Changes to a minibinder against FrlR

The target is the DNA-binding transcriptional regulator FrlR from Streptomyces.

Target sequence, possibly one domain of the protein: MSDDDSFEVLYEYVRIADLVAADIASGRLPLGARLPGEQELADLHGVSVSTSRRVRRELVRRGLVRALPAKGTFVIRTSPVDPGHDEAPPPSP

Starting binder sequence: PSKEEVIRRLFESMKEQGYEMDDDTKEIMYEIYLIIMKEKGIPEDEAKAEFEEYYRKWAEANQ

Co-folded model of the target and the binder:
Amino acid sequence: MSDDDSFEVLYEYVRIADLVAADIASGRLPLGARLPGEQELADLHGVSVSTSRRVRRELVRRGLVRALPAKGTFVIRTSPVDPGHDEAPPPSP
Amino acid sequence: PSKEEVIRRLFESMKEQGYEMDDDTKEIMYEIYLIIMKEKGIPEDEAKAEFEEYYRKWAEANQ
Repeated sequence: MSDDDSFEVLYEYVRIADLVAADIASGRLPLGARLPGEQELADLHGVSVSTSRRVRRELVRRGLVRALPAKGTFVIRTSPVDPGHDEAPPPSP
Repeated sequence: PSKEEVIRRLFESMKEQGYEMDDDTKEIMYEIYLIIMKEKGIPEDEAKAEFEEYYRKWAEANQ
């Protein structure tokens, strides 16, 4: 159950993150644009709120957006950080 | 992008989204600007001073 479930969940949020990243790259969501909230994002893409949270975290990991407390999540970069952004394996603890 | 280009893009974006140039909008722009400048290694005090200067100039030019 674990690998197959992880695989499908991974595809779901990654695919949606790719769609949002394309909107950012095309200029539909320019620098400073406010992302939909997690509920609205979930509704737009027909996914759970949990999946929309993963989408947002992935976009943050790519360096495309950043959450501003009490204000929302905003585009801070129009292209993702380099592939070398992947770090060494996380340390224990 | 340069510091000037970042601020210019933020002004244009806020206008496109229909934001009024009030204190709340300024705070959003400022926080985004600080995040970007931190990635560039610019000290917060310098980033703040530059943002205030450019914001004032832009606001005067767009009255």

All structures and binding effects described here are computed, and none has been measured.

The first variant makes the changes Q17M and I32M, and it ranks lower than the starting design. In that design, Gln17 on the binder's first helix hydrogen bonds to the backbone of target Gly32 and Arg34, while Ile32 on the second helix rests against target Phe74. Methionine cannot reproduce the amide's hydrogen bonds and is more flexible than isoleucine. Either difference could matter, but the variant has no reliable pose to inspect. The starting sequence remains the working design.

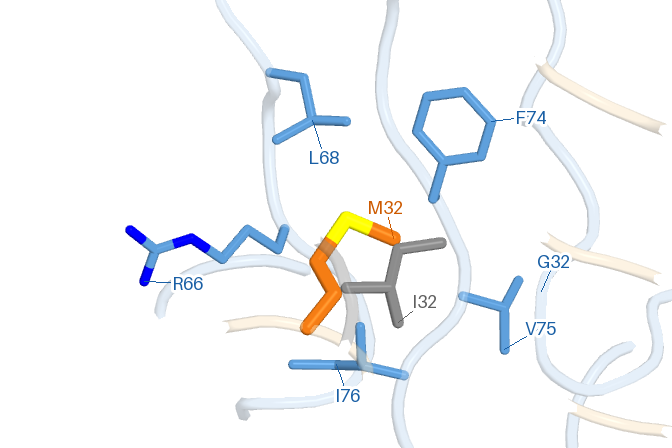
Binder change I32M near target Arg66, Leu68, Phe74 and Ile76, with the old side chain in gray, the new one in orange and the target's residues in blue. These views use one predicted model apiece and draw its polar contacts as dashes; the text follows the consensus of the predictions, so the two can differ.

Q17N with I28Y is predicted to impair binding severely. Asparagine keeps the amide at binder position 17 but shortens its reach toward the target backbone. Tyrosine puts a large ring on the second helix where Ile28 lies against target Lys71 and Phe74. Lost reach and crowding are both plausible, though the calculation cannot place this binder with confidence.

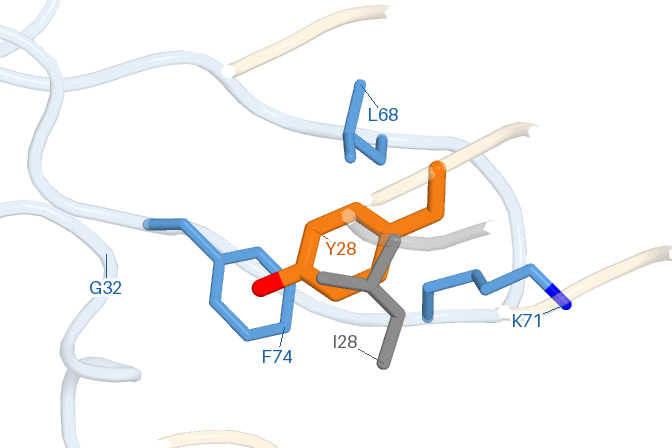
Binder change I28Y beside target Leu68, Lys71 and Phe74.

The next variant pairs E5D with S13I, both in the first helix, and ranks far lower. Binder Glu5 has no consistent contact with the target, whereas Ser13 hydrogen bonds to the backbone of target Leu31. Replacing that small hydroxyl with a branched hydrocarbon is the likelier cause, but the changes are not separated and no dependable pose emerges.

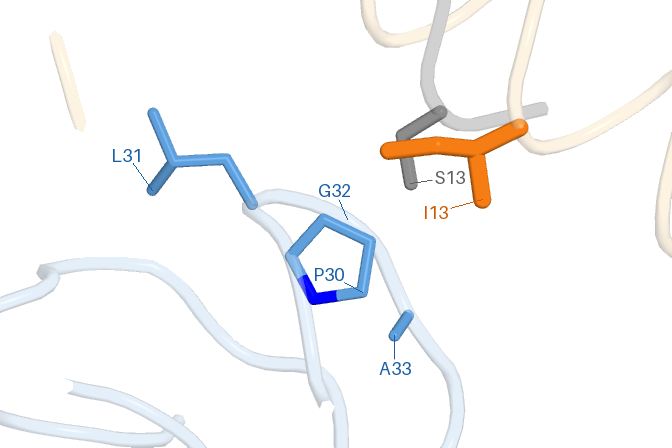
Binder change S13I beside the target loop from Pro30 to Ala33.

Combining S13I with Q17N is also disfavored by the calculation. Both binder positions hydrogen bond to backbone in the target loop that runs from Pro30 to Arg34. One loses its hydroxyl and the other is shortened, which may loosen the hold on that loop. The new geometry is too uncertain to confirm this.

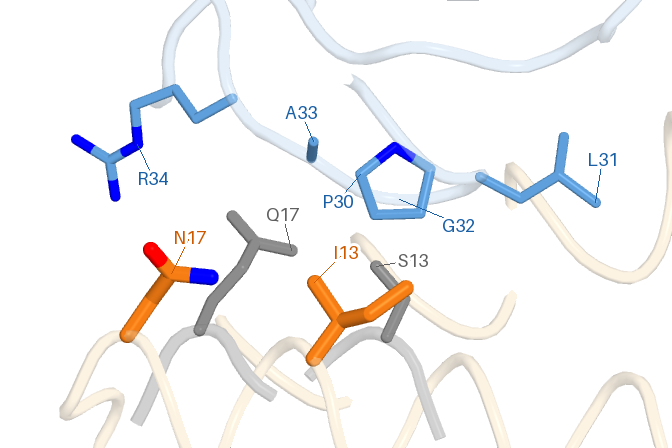
Binder changes S13I and Q17N with target residues Pro30 through Arg34.

S13V together with Q17D is expected to hurt binding. Here the binder settles in a shifted position. Its Val13 touches target Arg34 and Phe74, and its Asp17 forms a salt bridge with Arg34, in place of the earlier backbone hydrogen bonds. Binder Pro1, Ile28 and Glu39 gain packing against target Leu31, Leu68 and Arg77, respectively, while binder Met14 leaves target Gly32 and binder Glu31 leaves target Leu68. The new contacts apparently do not make up for those lost.

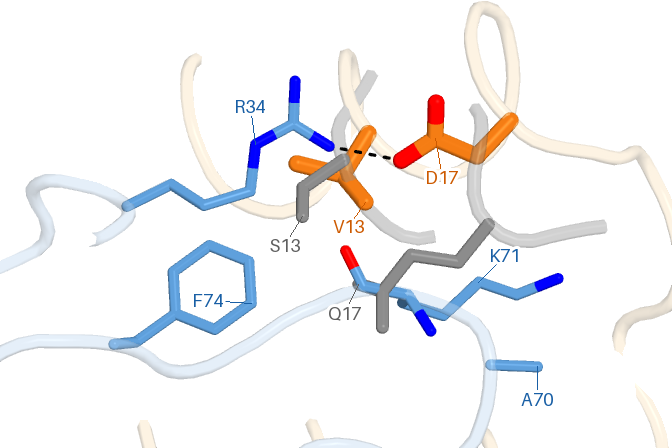
Binder changes S13V and Q17D near target Arg34 and Phe74, with the old binder laid onto the new pose.

With R9L and E27W, the ranking is essentially unchanged. Leu9 in the binder's first helix lies against target Leu31 as arginine does, suggesting that this contact needs no positive charge. In the second helix, Glu27 touches target Lys71, but the tryptophan replacing it finds no lasting partner. Neither change is carried forward.

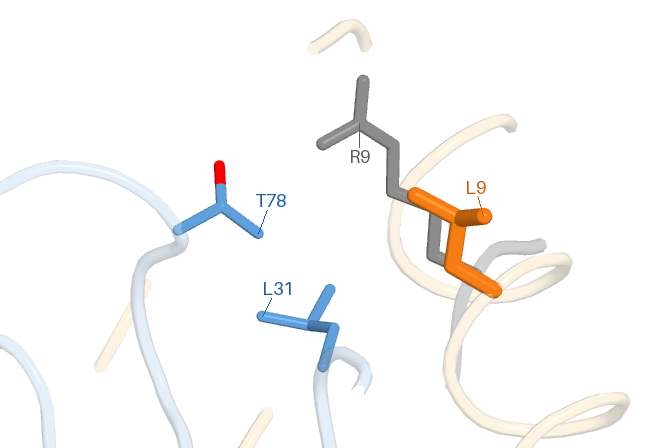
Binder change R9L with target Leu31 and Thr78.

A variant carrying Q17I and E27S is inferior by the score. Binder Ile17 still touches target Ala33, but its side chain cannot hydrogen bond to the neighboring backbone, and binder Ser27 gives up the contact with target Lys71. Elsewhere, binder Val6 meets target Leu31 and binder Met14 loses target Gly32. The previous variant also loses the contact at position 27 without a net penalty, so position 17 is the stronger suspect.

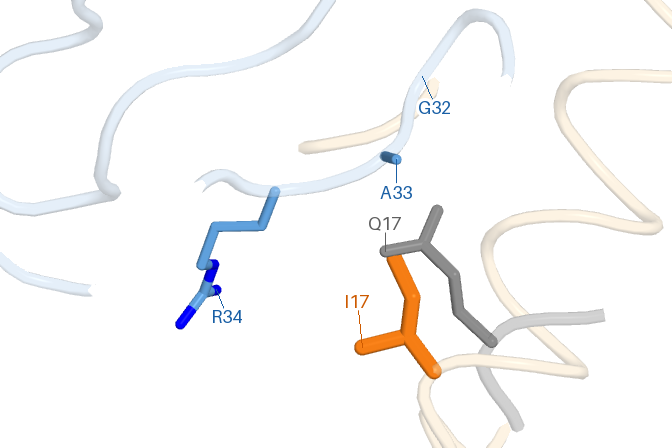
Binder change Q17I next to target Gly32, Ala33 and Arg34.

S13W plus Q17I is strongly disfavored. The binder's serine and glutamine, which bond to the target loop's backbone, give way to a bulky ring and a nonpolar branch. No trustworthy pose results, so crowding and unsatisfied backbone groups remain only possible explanations.

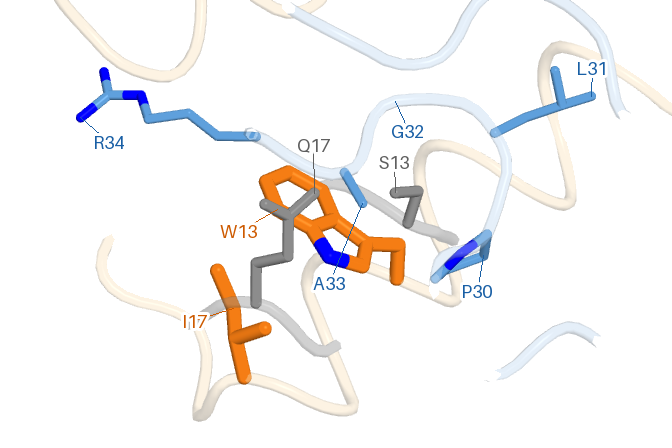
Binder changes S13W and Q17I along target residues Pro30 to Arg34.

R9V with I28N is predicted to improve binding. The binder shifts, and its Val9 sits against target Pro30, Gly32 and Ala33, whereas Arg9 touches Leu31. Binder Asn28 trades isoleucine's contact with target Phe74 for Leu68, stays against Lys71 and adds a hydrogen bond to it. A compact valine may let the first helix fit the loop more closely, and an amide suits a lysine neighbor, but their contributions cannot be separated. Binder Pro1 and Val6 now reach target Leu31, and binder Leu10 replaces Met14 against target Gly32. Binder Gln17 loses its contacts with target Gly32 and Ala33, so these are evidently dispensable in this pose. This variant becomes the working design.

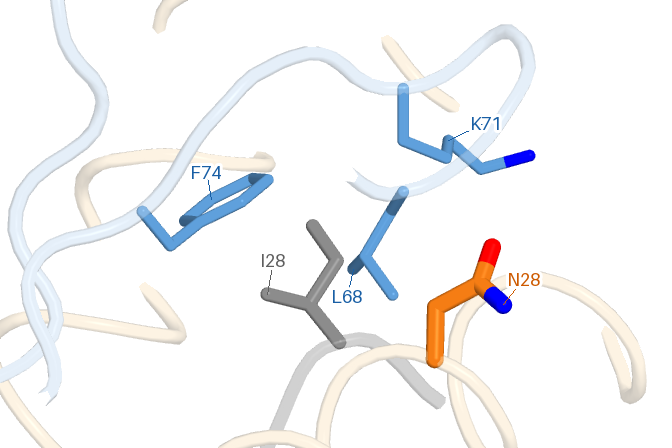
Binder change I28N among target Leu68, Lys71 and Phe74.

On this new background, L10F with Y19R ranks far lower. In the working design, binder Leu10 fits against target Gly32 and Phe74. Tyr19, in the loop between the binder's first and second helices, hydrogen bonds to the backbone of target Ala70 and Lys71 and lies along that lysine. Phenylalanine may be too large for the first site, and arginine would bring positive charge close to the lysine. Without a credible pose, neither idea can be checked.

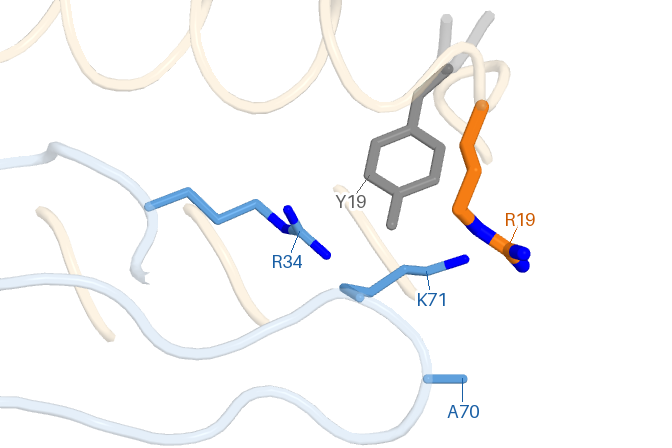
Binder change Y19R near target Arg34, Ala70 and Lys71.

V6E and I32M together are expected to hurt binding badly. Binder Val6 touches target Leu31, and binder Ile32 is surrounded by the target strand residues Arg66, Leu68, Phe74 and Ile76. The changes put a charge at one nonpolar contact and an unbranched chain at the other, and the binder's placement becomes uncertain. Both variants containing I32M rank lower, which hints that isoleucine's shape matters, although each carries another change.

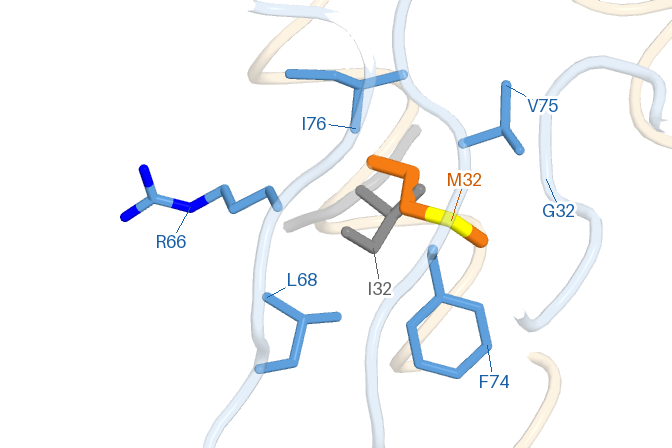
Binder change I32M facing target Arg66, Leu68, Phe74 and Ile76.

The pair S13I and Q17N, now applied to the current working design, is far inferior by the score. Before the changes, binder Ser13 hydrogen bonds to the backbone of target Arg34, and binder Gln17 both bonds to and rests on that arginine. Again the pair yields no well-defined complex. Added bulk at 13, shorter reach at 17, or both seem poorly suited to this loop in either background.

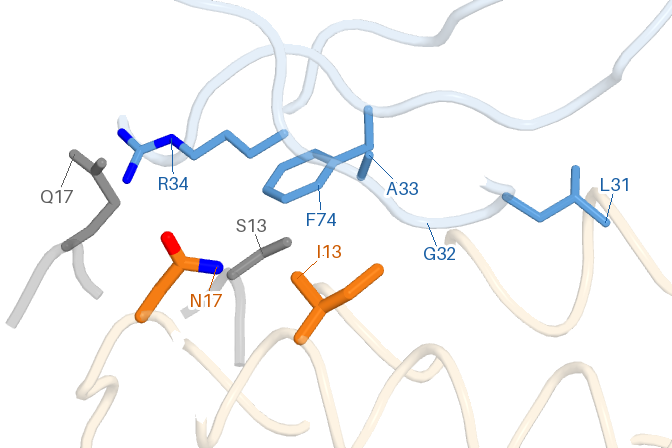
Binder changes S13I and Q17N with target Leu31 through Arg34 and Phe74.

N28D with E39M leaves predicted binding about level. Binder Asp28 stays against target Leu68 and exchanges the hydrogen bond to Lys71 for a salt bridge. Farther along the second helix, Met39 gives up glutamate's salt bridge with target Arg77 and lies against Ile76 and Arg77. The changes may each be neutral or may cancel, and the working design stays as it is.

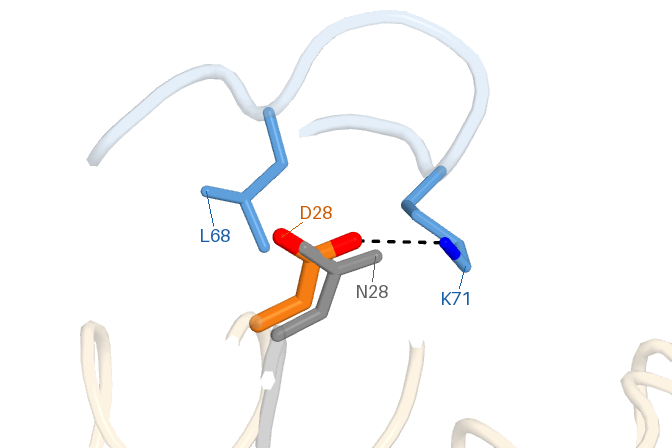
Binder change N28D beside target Leu68 and Lys71.

The calculation heavily disfavors V9Y combined with I36V. Binder Val9 sits close against target Pro30, Gly32 and Ala33, where a tyrosine ring may not fit. Ile36 in the second helix spans target Leu31 and Ile76, and valine could be too short to do the same. These readings rest on the working design, since the variant's own pose is unreliable.

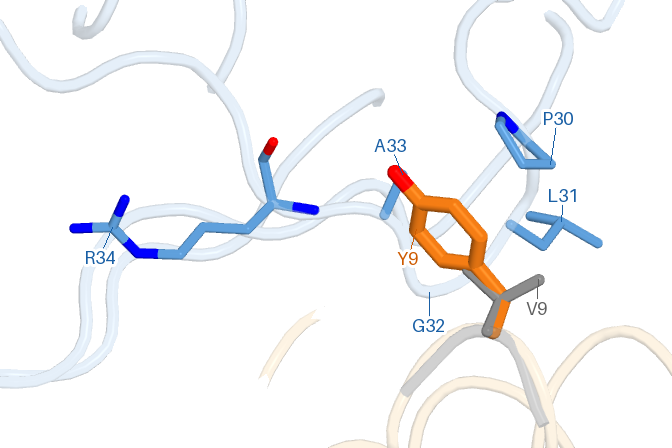
Binder change V9Y at target Pro30 through Arg34, with the variant laid onto the earlier design's pose.

N28R with I35V ranks lower. Binder Arg28 still touches target Lys71 but loses asparagine's hydrogen bond to it and the contact with Leu68. Val35, on the second helix, retains isoleucine's target partners Arg66 and Ile76. Binder Ser13 gains a contact with target Ala33, and binder Thr25 gains a hydrogen bond to target Lys71. Positive charge beside the lysine is a reasonable explanation for the decline, though the smaller side chain at 35 may contribute.

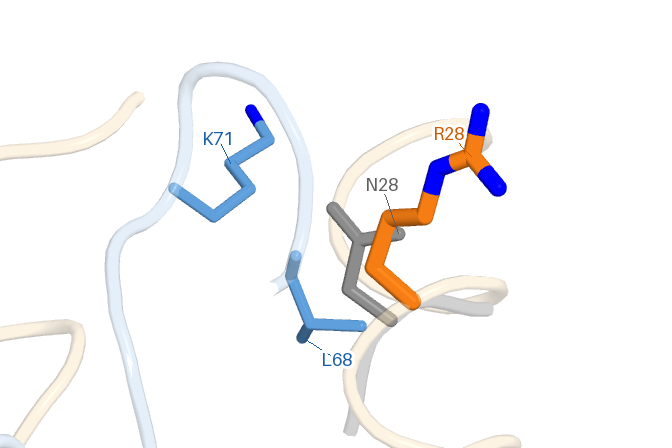
Binder change N28R with target Leu68 and Lys71.

I7V with E39N is predicted to improve binding greatly. Position 7 in the binder's first helix makes no persistent target contact with either side chain. Binder Asn39 replaces glutamate's packing and salt bridge at target Arg77 with hydrogen bonds to Arg77 and to the backbone of Ile76. An amide can both donate and accept hydrogen bonds, which may suit this site better than a carboxylate. Binder Met29 also gains contact with target Phe74. Meanwhile binder Val6 leaves target Leu31, and binder Ser13 and Tyr19 lose their bonds to the backbone of target Arg34 and Lys71, respectively. The contacts point toward E39N, but an effect of I7V within the binder cannot be excluded. Both changes enter the working design.

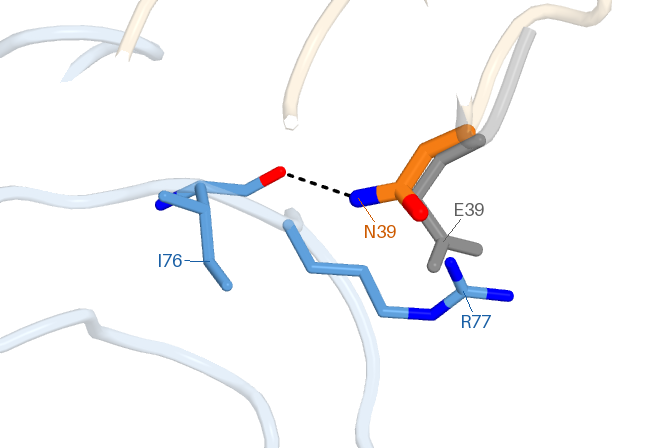
Binder change E39N beside target Ile76 and Arg77.

L10W with Y19W ranks far below that design. Binder Leu10 lies against target Gly32 and Phe74, while binder Tyr19 bonds to the backbone of target Ala70 and rests on Lys71. Tryptophan adds bulk at both sites and removes the tyrosine hydroxyl, and no convincing pose is found. As with L10F and Y19R, a close fit may be disrupted, but which position is responsible is unknown. Neither change is kept.

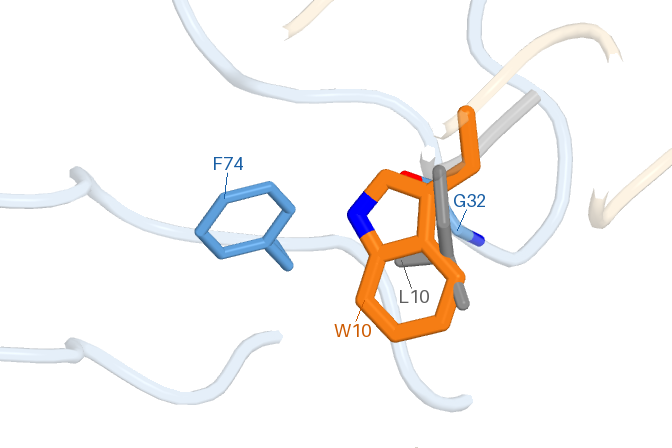
Binder change L10W near target Gly32 and Phe74, with the variant laid onto the earlier design's pose.

The best design overall carries I7V, R9V, I28N and E39N. It ranks far higher than the starting design, and its interface is predicted with confidence.

Final binder sequence: PSKEEVVRVLFESMKEQGYEMDDDTKENMYEIYLIIMKNKGIPEDEAKAEFEEYYRKWAEANQ

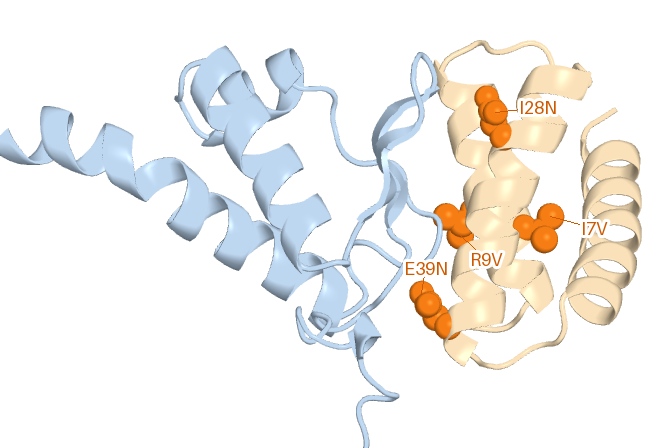
The whole final complex, with the target in pale blue, the binder in pale orange and the side chains changed by I7V, R9V, I28N and E39N as orange spheres.

Against the target loop from Pro30 to Arg34, the predictions favor modest side chains on the binder's first helix. Val9 meets target Pro30, Gly32 and Ala33, Leu10 meets target Gly32 and Phe74, and a small Ser13 and a long, polar Gln17 lie against target Arg34. Every variant that replaces Ser13 or Gln17 ranks lower. Serine's size may matter more than its hydrogen bond, which the final design lacks.

Over the target's strands, the predictions favor nonpolar packing from the second helix. Binder Ile32, Ile35 and Ile36 together cover target Arg66, Leu68, Phe74 and Ile76 and reach the loop residue Leu31. Binder Met29, along with Met14 from the first helix, adds to the packing around target Phe74.

Around that patch, the target's basic residues are best matched in the models by neutral polar or acidic partners. Target Lys71 is met by binder Tyr19, Asp24, Thr25 and Asn28, with the tyrosine also bonding to the backbone of target Ala70. Target Arg66 pairs with binder Glu31, and the short amide of binder Asn39 engages both target Arg77 and the Ile76 backbone.

The calculations disfavor variants with aromatic rings at binder positions 9, 10, 13 or 28, arginine at 19 or 28, methionine at 32, or valine at 35 or 36. Because all changes are tested in pairs, these preferences for individual positions remain inferences.